Student: The target is glycoprotein hormone alpha-2 from Vombatus ursinus: HDMALPKTLLFSLLLLVATDTLAQEARVPGCYLHPINVTVRSDRQGTCRGSHIAHACVGYCESSAFPSRHSVRAASGYQHNITSVSQCCTISRLRKVKVELLCPRSRREQLEIFTAQACQCDMCRLSRY

The starting minibinder is: QEEKEFLLAFLQINNEFRKLNDDDEDKEVSYEFEYKDDDGNQRKLFVLITREYDDGTNEVSFYVDLTILQ

Modelled complex:
């Protein structure tokens, strides 16, 4: 029929957009990829400079508190009646990206940085986080 | 080797973004990260992280300024 090709393209485009949106929304509530504006300088004077839009994982993850099991209470001498579990918003996948630095006399240098590609809630690391 | 040091710096940057995410105020934090480049020279990376909040749009923007020091 005369409209088959445009409708097929529209349906494919809508499907592509829908899958991206659903994956983003359904994956991890409150822990998302967020764009960050990265600027790189080769020294304090900025002899060479470059910029890139990277991503970081930001947000909140669920925490739970519940009564401690009897074995935990007994082992602690009944001093720990509440057990807490928490998760942190972490990076689940990284990607390397190249940032081009522009230097004097039209020279160009490259630097690789990492960017987040996916996020997840996971057990928090003990040090500082 | 330089790649590994930059990975550690990025993970620290991501952790500092977590600390900046909780309110509506503009915030700024900085730190230095030491590393060795591919030639074996000890270098420092200065990191400045800025969070900006726009009252009119309720949007948050993150900026990272990386400066390589000697």
């Amino acid at each position: 029929h005369d409209m088959a090709l445009p409708k097929t393209l529209l349906f494919s485009l809508l499907l592509l957009v829908a899958t991206d949106t659903l994956a983003q929304e359904a994956r991890v509530p409150g822990c998302y990829l967020h764009p960050i504006n990265v600027t790189v300088r080769s020294d304090r004077q900025g002899t060479c400079r470059g910029s890139h839009i990277a991503h970081a994982c930001v947000g909140y993850c669920e925490s739970s508190a519940f009564p401690s099991r009897h074995s935990v209470r007994a082992a602690s001498g009944y001093q720990h009646n509440i057990t807490s579990v928490s998760q942190c918003c972490t990076i689940s996948r990284l990607r390397k990206v190249k940032v081009e630095l522009l230097c004097p006399r039209s020279r160009r240098e490259q630097l690789e940085i990492f960017t987040a590609q996916a996020c997840q809630c996971d057990m928090c690391r003990l040090s500082r986080y | 080797q330089e790649e590994k040091e930059f990975l550690l710096a990025f993970l620290q940057i991501n952790n500092e973004f977590r600390k900046l995410n909780d309110d509506d105020e503009d915030k700024e934090v900085s730190y230095e990260f030491e590393y060795k480049d591919d030639d074996g020279n000890q270098r420092k990376l200065f990191v400045l992280i800025t969070r900006e909040y726009d009252d009119g749009t309720n949007e948050v923007s993150f900026y990272v300024d990386l400066t390589i020091l000697q």

Every structure and change in binding here is computed, and none is measured. What does Val64→Ile do in the binder?

Tutor: It is predicted to be harmful. Val64, in the binder's third strand, makes backbone hydrogen bonds to target Asn37 and Thr39 and rests against Val38. Isoleucine keeps those bonds but meets target Leu13 and Ile36 instead, and the binder shifts. The extra carbon may fit poorly between the paired strands.

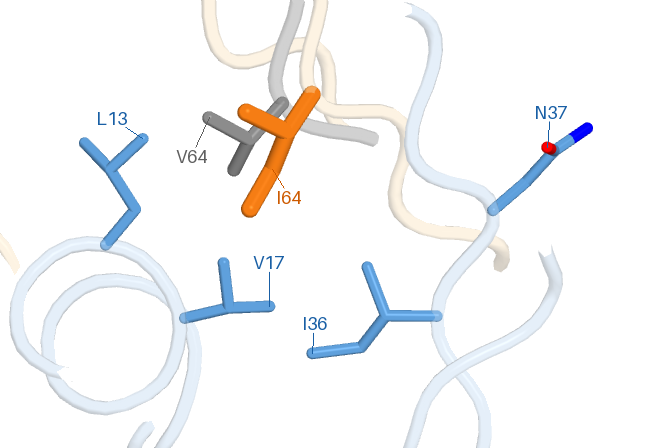
Val64→Ile near target Leu13, Ile36 and Asn37, with the old binder laid onto the new pose, the old side chain gray, the new one orange and target residues blue. Each close-up shows one of several predicted models, with close polar atoms joined by dashes; the text counts only contacts that most of the models share.

Student: What about Phe6→Ile/Leu66→Ala?

Tutor: The pair is predicted to be tolerated, though the pose moves. Phe6, in the first helix, only grazes the target, as does isoleucine. Alanine gives up Leu66's contacts with target Val38 and Val40 but retains the backbone bonds to Thr39 and Arg41, which may matter more. Neither replacement is kept.

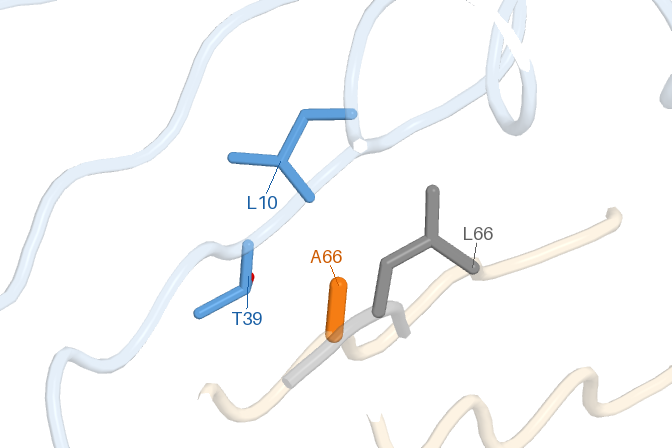
Leu66→Ala with target Leu10 and Thr39, the old binder laid onto the new pose.

Student: And Asn21→Tyr in that helix?

Tutor: This is predicted to boost binding. Asparagine hardly reaches target Val58, Gly59 and Tyr60, whereas tyrosine lies against Val58 and Gly59, its broad ring probably covering surface the small amide left open. Tyr21 enters the working design.

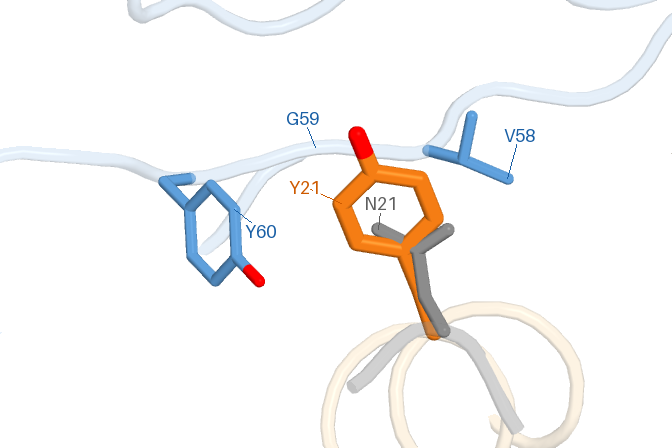
Asn21→Tyr beside target Val58, Gly59 and Tyr60.

Student: How does Arg18→Gln/Lys19→Arg fare?

Tutor: It is predicted to be advantageous, and both are carried forward. Arg18 leans on target Cys88, while glutamine contacts Val58 and hydrogen-bonds to the Gly59 backbone. Binder position 19 has no lasting target contact either way. The new bond is a plausible explanation, but the replacements are not separated.

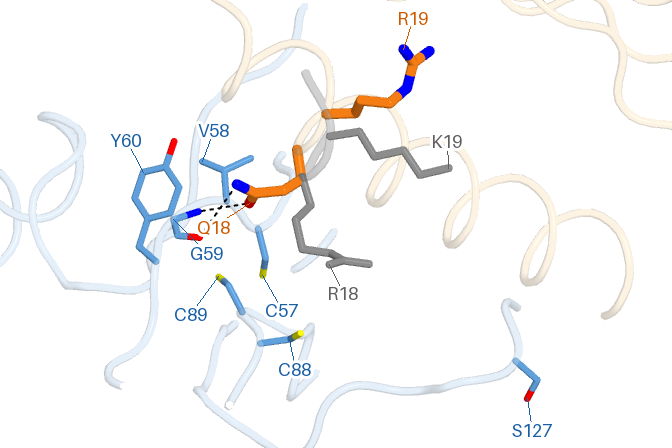
Arg18→Gln/Lys19→Arg with target Val58, Gly59, Cys88 and neighbours.

Student: What happens with Gln18→Arg/Leu66→Lys?

Tutor: The pair is predicted to be severely damaging, and the binder can no longer be placed reliably, so its new contacts are unknown. Arginine removes the amide that bonds to target Gly59, and lysine brings a charge to where leucine met target Val38 and Val40. Earlier designs accommodated Arg18, which casts suspicion on the lysine without proving it responsible.

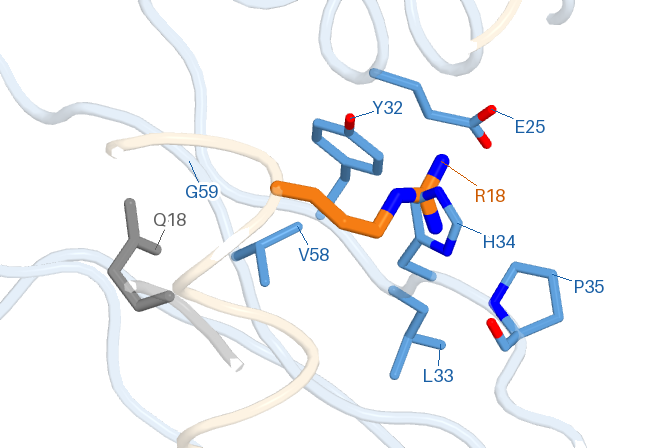
Gln18→Arg near target His34, Val58 and Gly59, with the variant laid onto the earlier design's pose.

Student: What does Phe10→Ile/Gln18→Tyr do?

Tutor: It is predicted to diminish binding. Phe10 spans target Ile91, Leu94, Phe114, Thr115 and Ala116, but isoleucine reaches only Phe114. Tyr18 meets target Gly59, Tyr60, Cys88 and Cys89 without glutamine's hydrogen bond. The pose shifts, and binder Leu7 leaves target Phe114. Either replacement could be at fault.

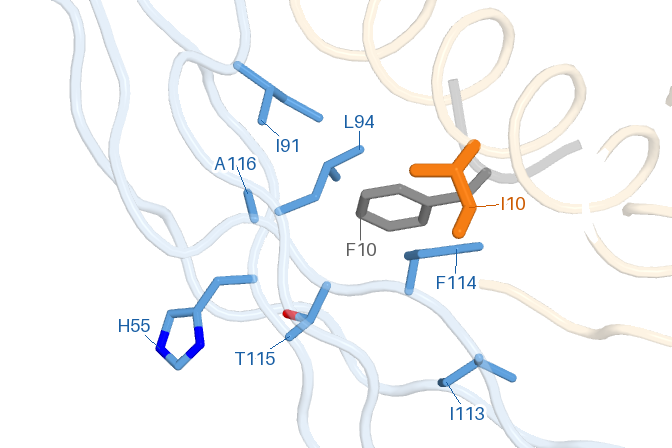
Phe10→Ile among target Ile91, Leu94, Phe114, Thr115 and Ala116.

Student: And the trial of Leu7→Phe/Gln18→Leu?

Tutor: That combination is predicted to be harmful. Binder position 7 trades target Phe114 for Leu94. Leu18 touches target Val58 and Cys89, but its side chain cannot hydrogen-bond to Gly59. The binder moves, and its Asp65 loses a salt bridge to target Arg41, so there are several possible causes.

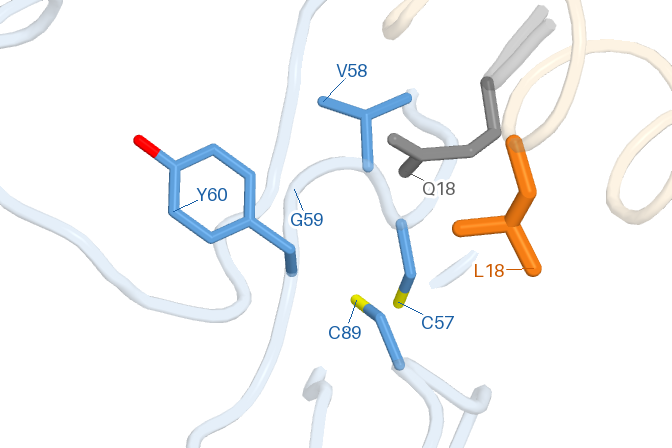
Gln18→Leu near target Val58, Gly59 and Cys89.

Student: What of Phe62→Leu, on the third strand?

Tutor: It is predicted to be harmless, but Phe62 stays. Leucine keeps the contact with target His34 and the backbone pairing with Asn37, while losing Ile36. Binder Asp65 and Thr67 also let go of target Arg41. A ring seems dispensable here.

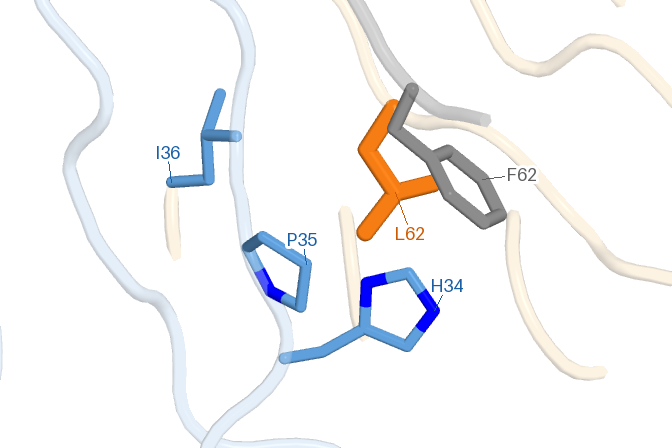
Phe62→Leu beside target His34, Pro35 and Ile36.

Student: How about Tyr63→Asn/Ile68→Leu?

Tutor: Together they are predicted to be helpful, and both join the working design. Tyr63 simply rests on target Asn37, whereas asparagine hydrogen-bonds to it. Leu68, like isoleucine, pairs with the target Arg41 backbone and touches Ser42. Matching one amide with another may explain the gain, though neither replacement is tried alone.

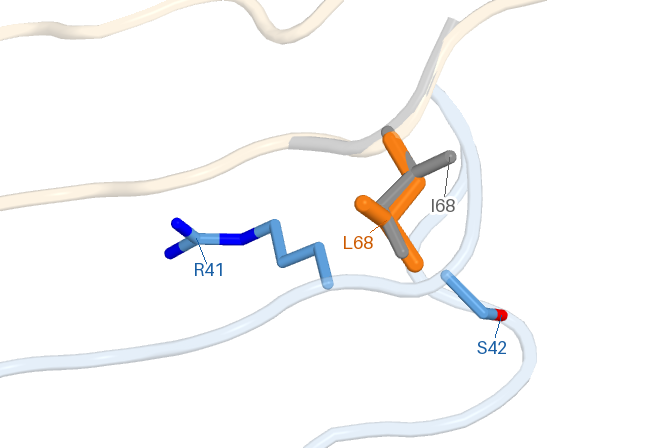
Ile68→Leu next to target Arg41 and Ser42.

Student: What comes of Ser61→Ile/Asp65→Glu?

Tutor: These are predicted to leave binding about the same, and are not adopted. Binder position 61 just brushes target Asn37 in both forms. Glutamate preserves the salt bridge to target Arg41 and also lies along it, suggesting either acid serves. Elsewhere, the binder gains contact with target Tyr129 and loses some with Tyr60.

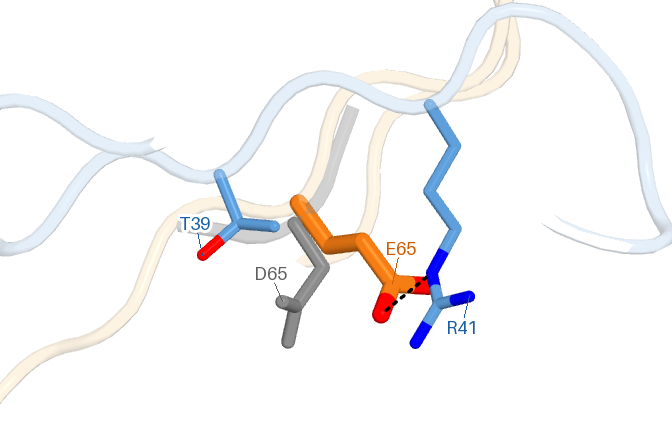
Asp65→Glu near target Thr39 and Arg41.

Student: And Leu7→Val?

Tutor: It is predicted to diminish binding sharply. Leucine sits against target Phe114, and valine touches both Phe114 and Leu94, so the contacts do not explain the drop. Valine is generally less suited to helices, but that is only a possible reason.

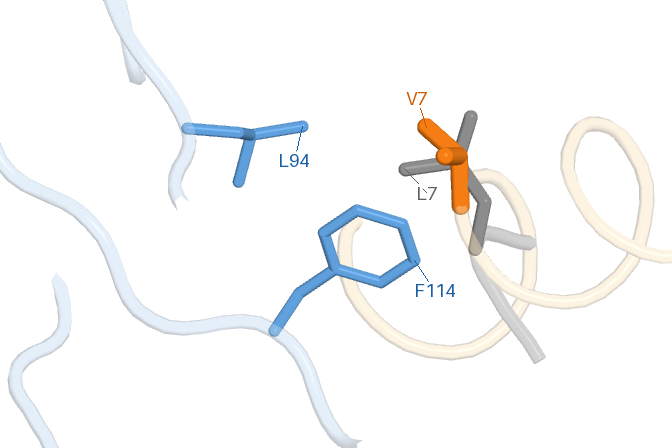
Leu7→Val beside target Leu94 and Phe114.

Student: What if it is Leu7→Val/Thr67→Ile?

Tutor: That pair is predicted to be tolerated, leaving the working design as it is. Val7 touches target Phe114, and Ile67 adds target Arg44 to threonine's contacts with Arg41 and Asp43, although binder Asp65 loses its salt bridge. Isoleucine may offset the valine, so the previous penalty appears to depend on context.

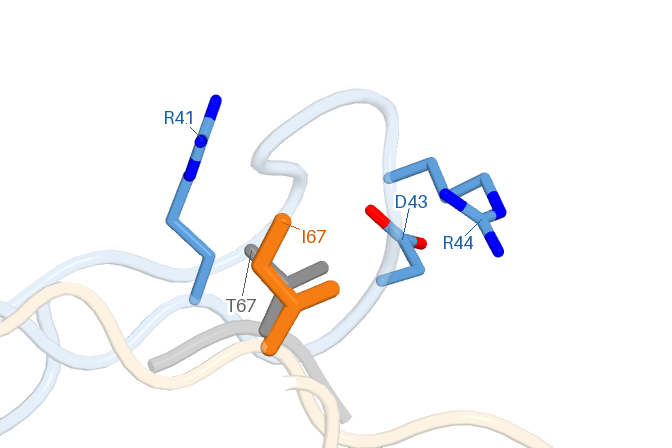
Thr67→Ile with target Arg41, Asp43 and Arg44.

Student: How does Asp22→Ile/Leu68→Met turn out?

Tutor: It is predicted to be harmless, and is not retained. Ile22 still meets target Tyr60 but lacks aspartate's hydrogen bond to it. Met68 reproduces leucine's contacts with target Arg41 and Ser42, and binder Leu7 gains target Leu94. Both replaced positions seem fairly permissive.

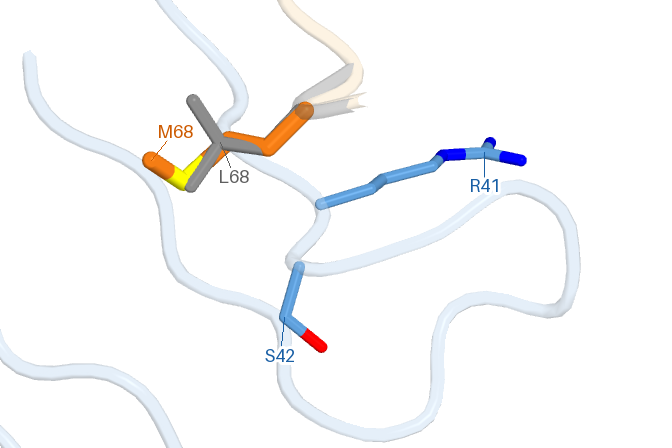
Leu68→Met beside target Arg41 and Ser42.

Student: What about Glu3→Thr/Ser61→Gly?

Tutor: They are predicted to be very damaging. In the helix, Glu3 forms a salt bridge with target Lys96 and touches Phe114; the short, neutral threonine keeps only Phe114. Gly61 loses serine's faint contact with target Asn37, and its flexibility could loosen the binder's strand. The blame cannot be divided.

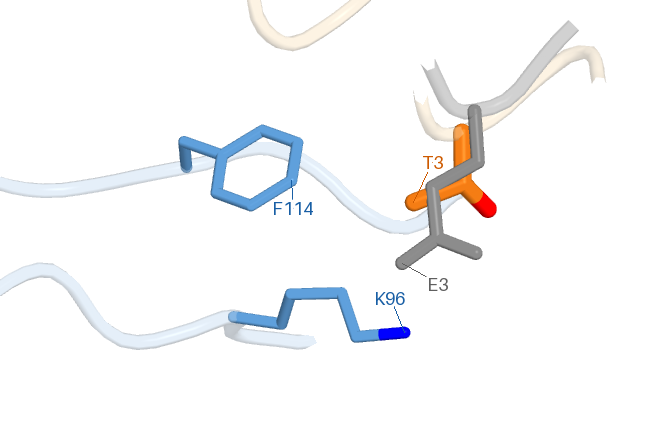
Glu3→Thr near target Lys96 and Phe114.

Student: And Leu11→Phe/Asn63→Asp?

Tutor: This trial is predicted to be harmful. Leu11 skims target Ile91, while phenylalanine settles on Leu94, and binder Glu3, Phe10 and Asn14 each shed a contact. Asp63 loses the hydrogen bond to target Asn37, perhaps because it cannot donate one as asparagine can. Added bulk, the missing bond or both may matter.

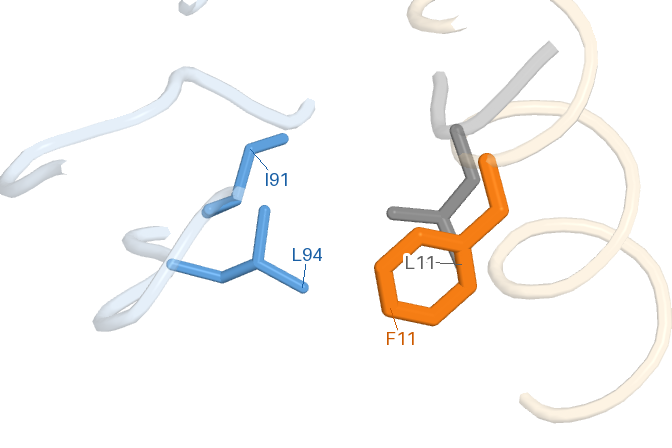
Leu11→Phe with target Ile91 and Leu94.

Student: What does Phe10→Tyr/Leu11→Tyr do?

Tutor: It is predicted to diminish binding greatly. Tyr10 keeps most of phenylalanine's contacts and hydrogen-bonds to the backbone of target His55 and Ala116. Tyr11 presses on target Ile91 and Leu94, while binder Asp65 loses its salt bridge. The added contacts do not account for the decline; crowding or burying hydroxyls in a greasy patch might.

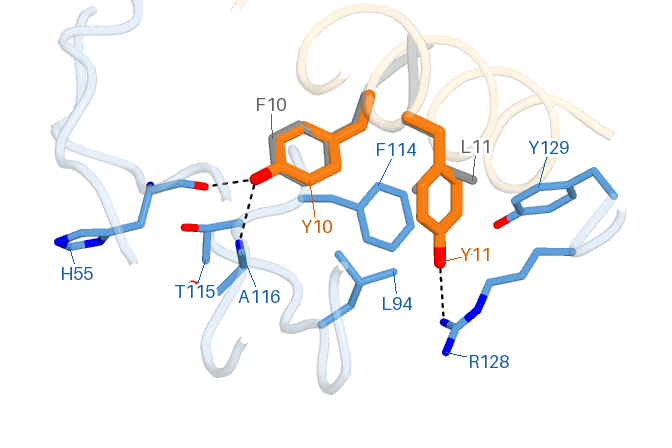
Phe10→Tyr/Leu11→Tyr near target His55, Leu94, Phe114 and Ala116.

Student: Which design is best overall?

Tutor: The one carrying Arg18→Gln/Lys19→Arg/Asn21→Tyr/Tyr63→Asn/Ile68→Leu, which is predicted to bind far better than the start, with a confidently modelled interface: QEEKEFLLAFLQINNEFQRLYDDDEDKEVSYEFEYKDDDGNQRKLFVLITREYDDGTNEVSFNVDLTLLQ

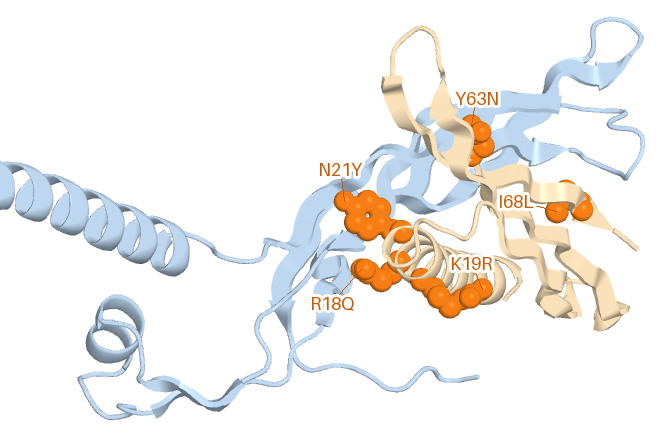
The whole final complex, with the target pale blue, the binder pale orange and side chains that differ from the start as orange spheres.

Student: So what does this target want from a binder?

Tutor: The predictions favor a helix and a strand working together. On the binder's helix, they favor Phe10 in the hydrophobic patch around target Ile91, Leu94 and Phe114, Leu7 beside it, and an acidic Glu3 facing target Lys96. Further along, the amides of binder Asn14 and Gln18 bond to the backbone of target Cys57 and Gly59, while the rings of binder Phe17 and Tyr21 cover target Val58. Position 14 and position 17 are never varied.

The binder's strand pairs through its backbone with target Asn37, Thr39 and Arg41. Here the predictions favor an amide at binder position 63, a compact valine at 64, an acid at 65 and an uncharged side chain at 66, with latitude at 62 and 68.

They disfavor isoleucine at binder position 64 and, by itself, valine at 7. On the weaker evidence of paired replacements, they also disfavor lysine at 66, glycine at 61, aspartate at 63, rings at 11, and giving up Glu3, Phe10 or Gln18.